Designing an antibody Fv against a universal stress protein

The target is a universal stress protein from Bradyrhizobium sp.: MATQRRSYETGHRPKCLVIVDDSAEADRAVYYASRWAVRSGGGVVMLRIIETEDQNQQWLGVADIMRAEAYEEANTALDRAAGRANGIAAITPERAIREGDPIEQILAAIDEDNDIAMLVLAA

The starting Fv, with heavy (H:) and light (L:) chains each numbered sequentially: VH: EVQLVQSGAEVKKPGESLKISCRGSGYPFLKYSLGWVRQMPGKGLEWMGIINALVGYIRYSPSFQGQVTISADKSINTAYLQWSSLKASDTAMYYCARYDFLPNFGYLIMAYWGQGTLVTVSS VL: DIQMTQSPSSLSASVGDRVTITCRASQSISSNLNWYQQKPGKTPKLLIYAANKLDSGVPSRFSGSGSGTDFTLTISSLQPEDFATYYCQQTKRFRRNSFGQGTKVEIK

Every structure and binding effect here, however believable, is computed rather than measured.

Take L:R95->M. This CDR-L3 arginine forms salt bridges with target E69 and E72. Claim: the methionine variant is a better binder than the starting design. Agree or disagree?

Result: Disagree; it is predicted to bind worse, and the starting design remains the incumbent, our best so far. No reliable pose emerges. Methionine is long but uncharged, so the likely cost is the lost pairing with the glutamates.

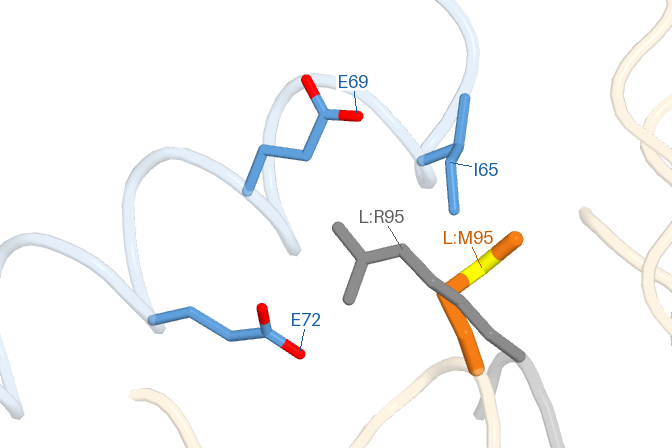
L:R95->M beside target I65, E69 and E72, with the old side chain gray, the new one orange and target residues blue. Only one of the repeated predictions is pictured each time, with dashes for its possible hydrogen bonds; the text counts only contacts that most of the models share.

L:S30, in CDR-L1, has no consistent contact with the target. Would swapping the incumbent for the L:S30->R variant improve our hit?

Result: Yes, a predicted improvement, and it becomes the incumbent. The arginine lies against target N75 and forms a salt bridge with target D79. Its reach and charge apparently gain more than is lost by approaching the positive target R95.

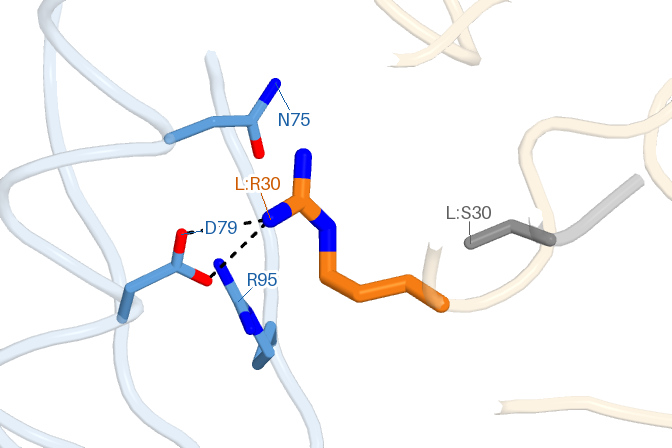
L:S30->R with target N75, D79 and R95.

Consider H:K31->D + L:R30->G. H:K31, in CDR-H1, shares a backbone-to-backbone hydrogen bond with target D64, while L:R30 meets target N75 and D79. How would you rate this modification?

Result: Harmful, most likely; predicted binding falls and the incumbent stays. The pose is uncertain, but glycine cannot keep the salt bridge, and aspartate may be repelled by target D64. Either could be responsible.

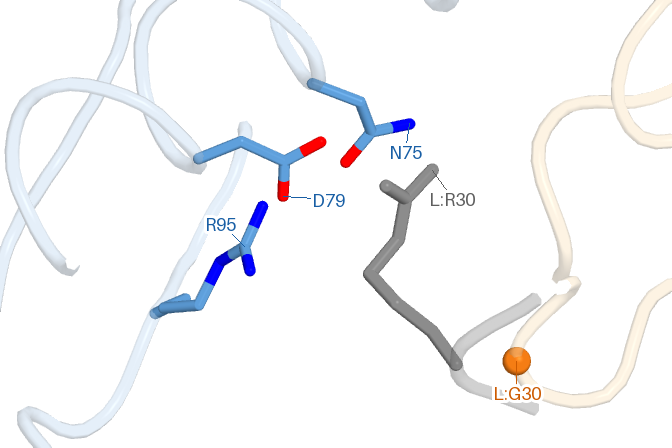
L:R30->G with target N75, D79 and R95.

H:L54, in CDR-H2, rests on target A63, and H:P103, in CDR-H3, grazes target R67 and Y71. Claim: H:L54->V + H:P103->A binds better than the incumbent. Agree or disagree?

Result: Disagree; it is predicted to be about equal, and is not kept. Valine loses target A63, while alanine brushes the same residues as proline. Elsewhere, the H:K31 backbone bond disappears, H:N52 meets target I65, and L:F94 gains a backbone hydrogen bond to target E72. Gains and losses may simply cancel.

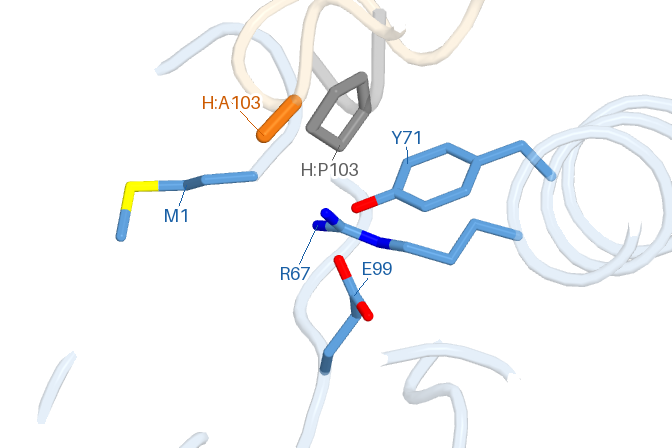
H:P103->A with target M1, R67, Y71 and E99.

Return to H:K31, with its backbone bond to target D64, and L:R30, against target N75 and D79. Would adopting H:K31->D + L:R30->Y improve our hit?

Result: No, a large predicted setback, with no trustworthy pose. The incumbent stays. This differs from the earlier aspartate variant only in having tyrosine for glycine, which suggests that a bulky ring at L:30 adds a penalty beyond losing the charge.

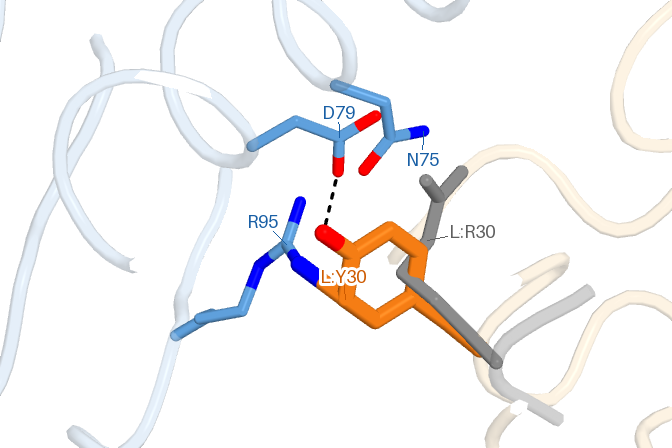
L:R30->Y with target N75, D79 and R95.

H:N52, in CDR-H2, hydrogen-bonds to target D64. In CDR-H3, H:F101 lies across target R67, A68 and Y71, and H:G106 just reaches that tyrosine. How would you rate H:N52->K + H:F101->D + H:G106->W?

Result: Very harmful, by prediction, so the incumbent holds. The variant cannot be placed with confidence. Aspartate removes an aromatic surface from the target helix, lysine changes a short polar contact, and tryptophan demands room, but their effects cannot be separated.

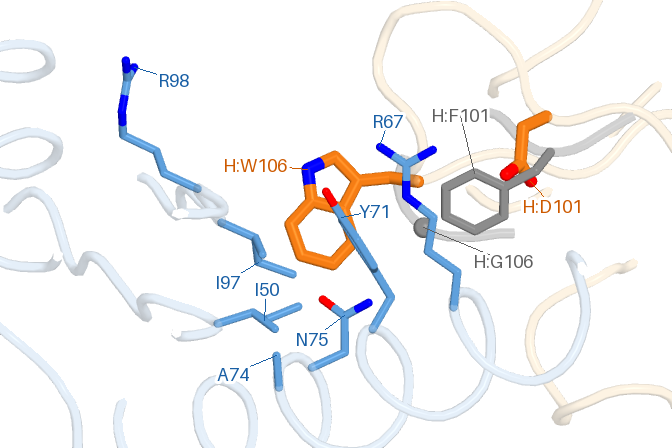
H:G106->W and H:F101->D laid onto the earlier design's pose, with target I50, R67, Y71, A74, N75, I97 and R98.

H:P103 skims target R67 and Y71, H:G106 skims target Y71, and L:F94, in CDR-L3, sits against target I65 and A68. Claim: H:P103->A + H:G106->P + L:F94->Y beats the incumbent. Agree or disagree?

Result: Disagree; modelled binding is far worse, the pose is unresolved, and nothing is kept. The alanine appeared earlier in a neutral variant, so suspicion falls on the others. Proline may restrict the loop, or tyrosine may push a hydroxyl into a nonpolar contact.

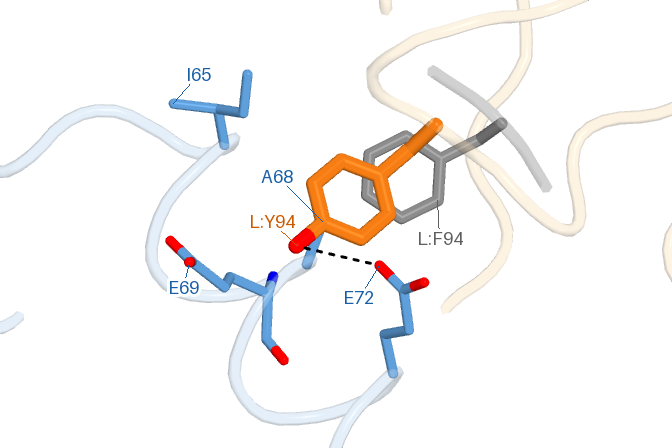
L:F94->Y with target I65, A68, E69 and E72.

H:S33, in CDR-H1, holds target D64 through backbone and side-chain hydrogen bonds. Would trading the incumbent for H:S33->R improve our hit?

Result: No, the computed setback is large, and the incumbent stands. Arginine beside an aspartate sounds attractive, yet no dependable pose results. Probably the space that accommodates serine is too tight for so long a side chain.

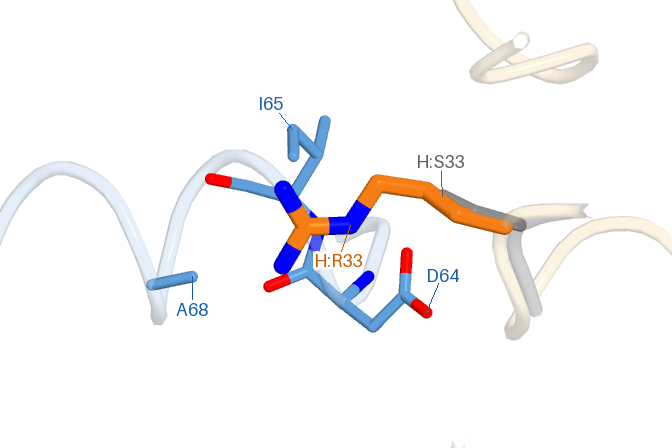
H:S33->R laid onto the earlier design's pose, with target D64, I65 and A68.

Now take H:S33->Q + L:R95->Q, replacing the serine bonded to target D64 and the arginine paired with target E69 and E72. How do you rate it?

Result: Most likely very harmful; predicted binding drops steeply, without a credible pose, and we keep the incumbent. Glutamine can hydrogen-bond, but it has neither serine's small size nor arginine's charge. Both explanations fit the earlier single replacements.

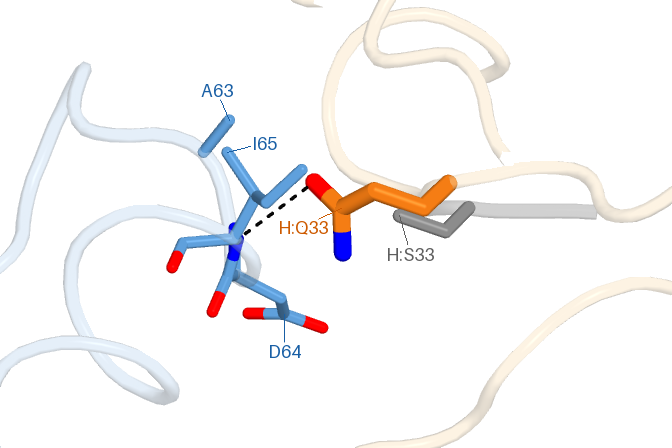
H:S33->Q with target A63, D64 and I65.

H:K31 bonds to the backbone of target D64, H:G106 lightly meets target Y71, and L:F94 covers target I65 and A68. Claim: H:K31->H + H:G106->W + L:F94->H is the better binder. Agree or disagree?

Result: Disagree; it is expected to bind worse, and the incumbent remains. With its placement uncertain, we can only suspect crowding by tryptophan or a poor match between the polar histidine at L:94 and its nonpolar neighbours.

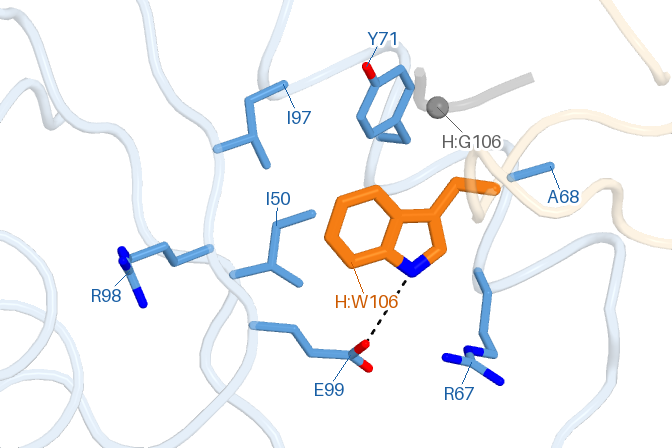
H:G106->W with target I50, R67, A68, Y71, I97, R98 and E99.

H:L102, in CDR-H3, makes no lasting contact. In CDR-L3, L:K92 grazes target D79 and L:F94 rests on target I65 and A68. Would moving to H:L102->I + L:K92->L + L:F94->I improve our hit?

Result: Yes, a predicted improvement, and all three replacements enter the incumbent. L:I94 keeps target I65 and A68 and adds E69, L:L92 brushes target E72, and H:I102 stays uninvolved. H:S33 and H:N52 lose their hydrogen bonds to target D64, but H:K31 now presses against it with a salt bridge, and H:N52 meets target I65. A branched nonpolar residue at L:94 may suit the helix, though no replacement can be credited alone.

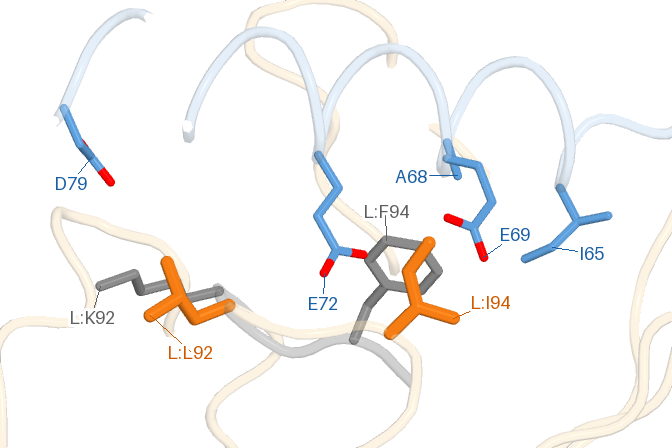
L:F94->I and L:K92->L with target I65, A68, E69, E72 and D79.

H:P103 still makes only glancing contact with target R67 and Y71. How would you rate H:P103->E?

Result: Harmful, most likely; it is predicted to bind worse and is set aside. Glutamate does lie against target R67 and form a salt bridge. However, H:K31 loses its bridge to target D64, H:V55 its contact with target M66, and H:F105 its backbone hydrogen bond to target N75. The local gain seems to cost more elsewhere.

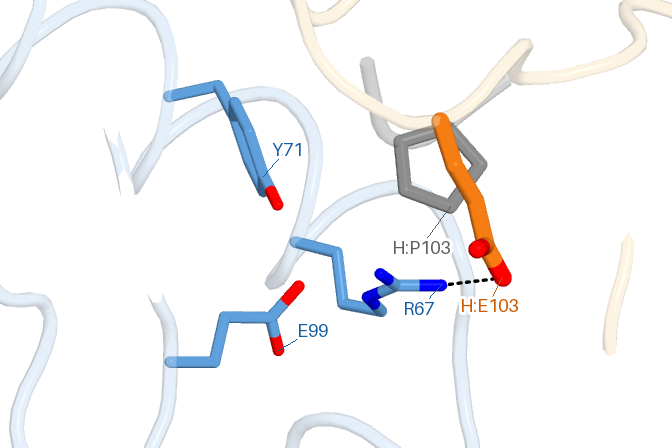
H:P103->E with target R67, Y71 and E99.

H:Y99, in CDR-H3, has no stable target contact, while H:P103 grazes target R67 and Y71. Claim: H:Y99->M + H:P103->E binds better than the incumbent. Agree or disagree?

Result: Agree, it is predicted to bind better, and both replacements are kept. H:M99 just reaches target D64, and H:E103 has no steady partner. H:F101 gains target I65 and H:F105 gains target R67 and A68, while H:K31 loses its packing and bridge with target D64 and H:V55 leaves target M66. Since glutamate alone fares worse, methionine makes the difference here, perhaps by letting the loop's phenylalanines settle onto the helix.

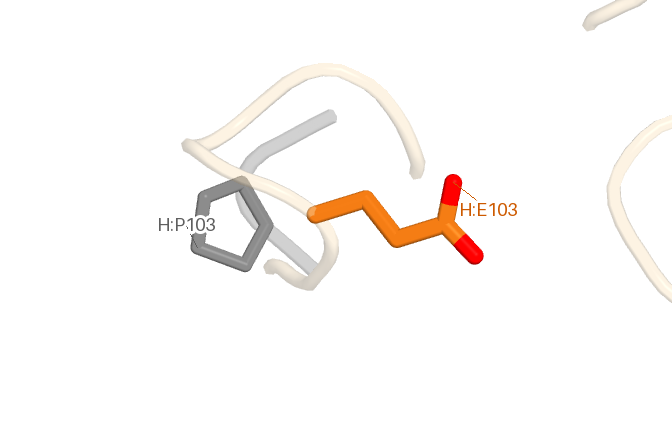
H:P103->E, with the old binder laid onto the new pose and no target residue near enough to draw.

H:Y57, in CDR-H2, contacts target I65 and E69 and hydrogen-bonds to the latter. L:R93, in CDR-L3, skims target E72. Would swapping the incumbent for H:Y57->V + L:R93->K improve our hit?

Result: Yes, a computed improvement, giving a new incumbent. Valine keeps target I65, lysine lies along target E72, and the binder shifts position. H:R59 gains a salt bridge with target E69, and H:S33 meets target I65. H:F101 leaves target D64 and I65 for target R67, which H:F105 releases. Removing the tyrosine ring may give H:R59 access, but either replacement could drive the gain.

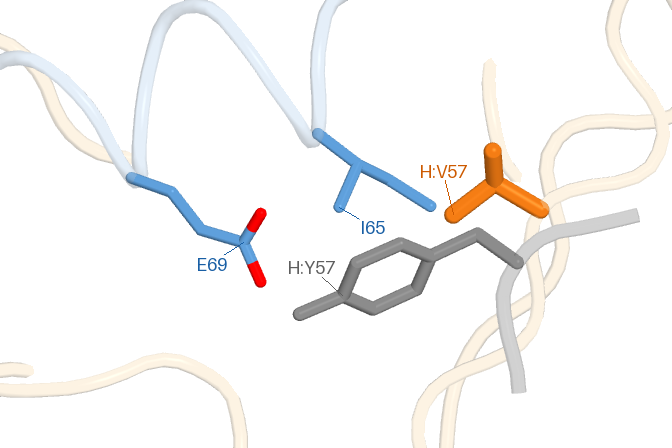
H:Y57->V with target I65 and E69.

That variant is the overall best, predicted to bind far better than the start, with moderate confidence in its interface. It carries H:Y57->V + H:Y99->M + H:L102->I + H:P103->E + L:S30->R + L:K92->L + L:R93->K + L:F94->I.

Its sequence: VH: EVQLVQSGAEVKKPGESLKISCRGSGYPFLKYSLGWVRQMPGKGLEWMGIINALVGVIRYSPSFQGQVTISADKSINTAYLQWSSLKASDTAMYYCARMDFIENFGYLIMAYWGQGTLVTVSS VL: DIQMTQSPSSLSASVGDRVTITCRASQSIRSNLNWYQQKPGKTPKLLIYAANKLDSGVPSRFSGSGSGTDFTLTISSLQPEDFATYYCQQTLKIRRNSFGQGTKVEIK

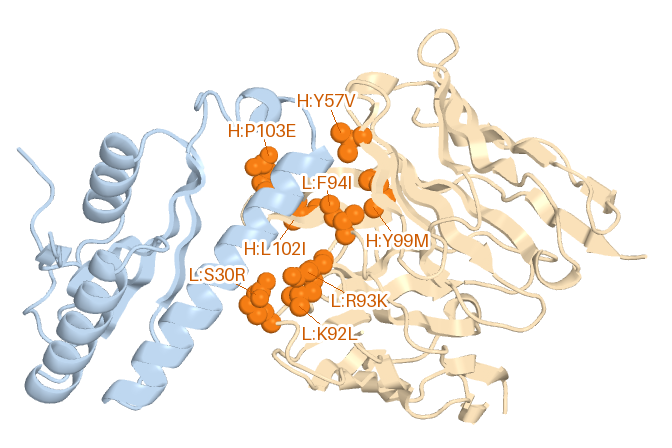
The whole final complex, with the target pale blue, the binder pale orange and side chains that differ from the start as orange spheres.

So what does this target want? The predictions favor nonpolar cover for its helix, with H:I50, H:V57 and L:I94 around target I65, H:V55 on the neighbouring target A63, H:L108 on target D64 and A68, and aromatic H:F101 across target R67, A68 and Y71. They favor small polar residues beside target D64, to which H:S33 and H:N52 again hydrogen-bond in the final model.

Around this core, they favor long positive side chains facing acids: L:R30 at target D79, H:R59 at target E69 and L:K93 at target E72. L:R95 also seems worth keeping, although its early salt bridges are absent from the final model. H:E103 ends up paired with target R67, despite lying near target E99, but is favored only alongside H:M99.

The predictions argue against enlarging H:S33 or removing the charge of L:R95. More tentatively, since these replacements come in groups, they disfavor losing L:R30, acids at H:31 or H:101, tryptophan or proline at H:106, and polar rings at L:94.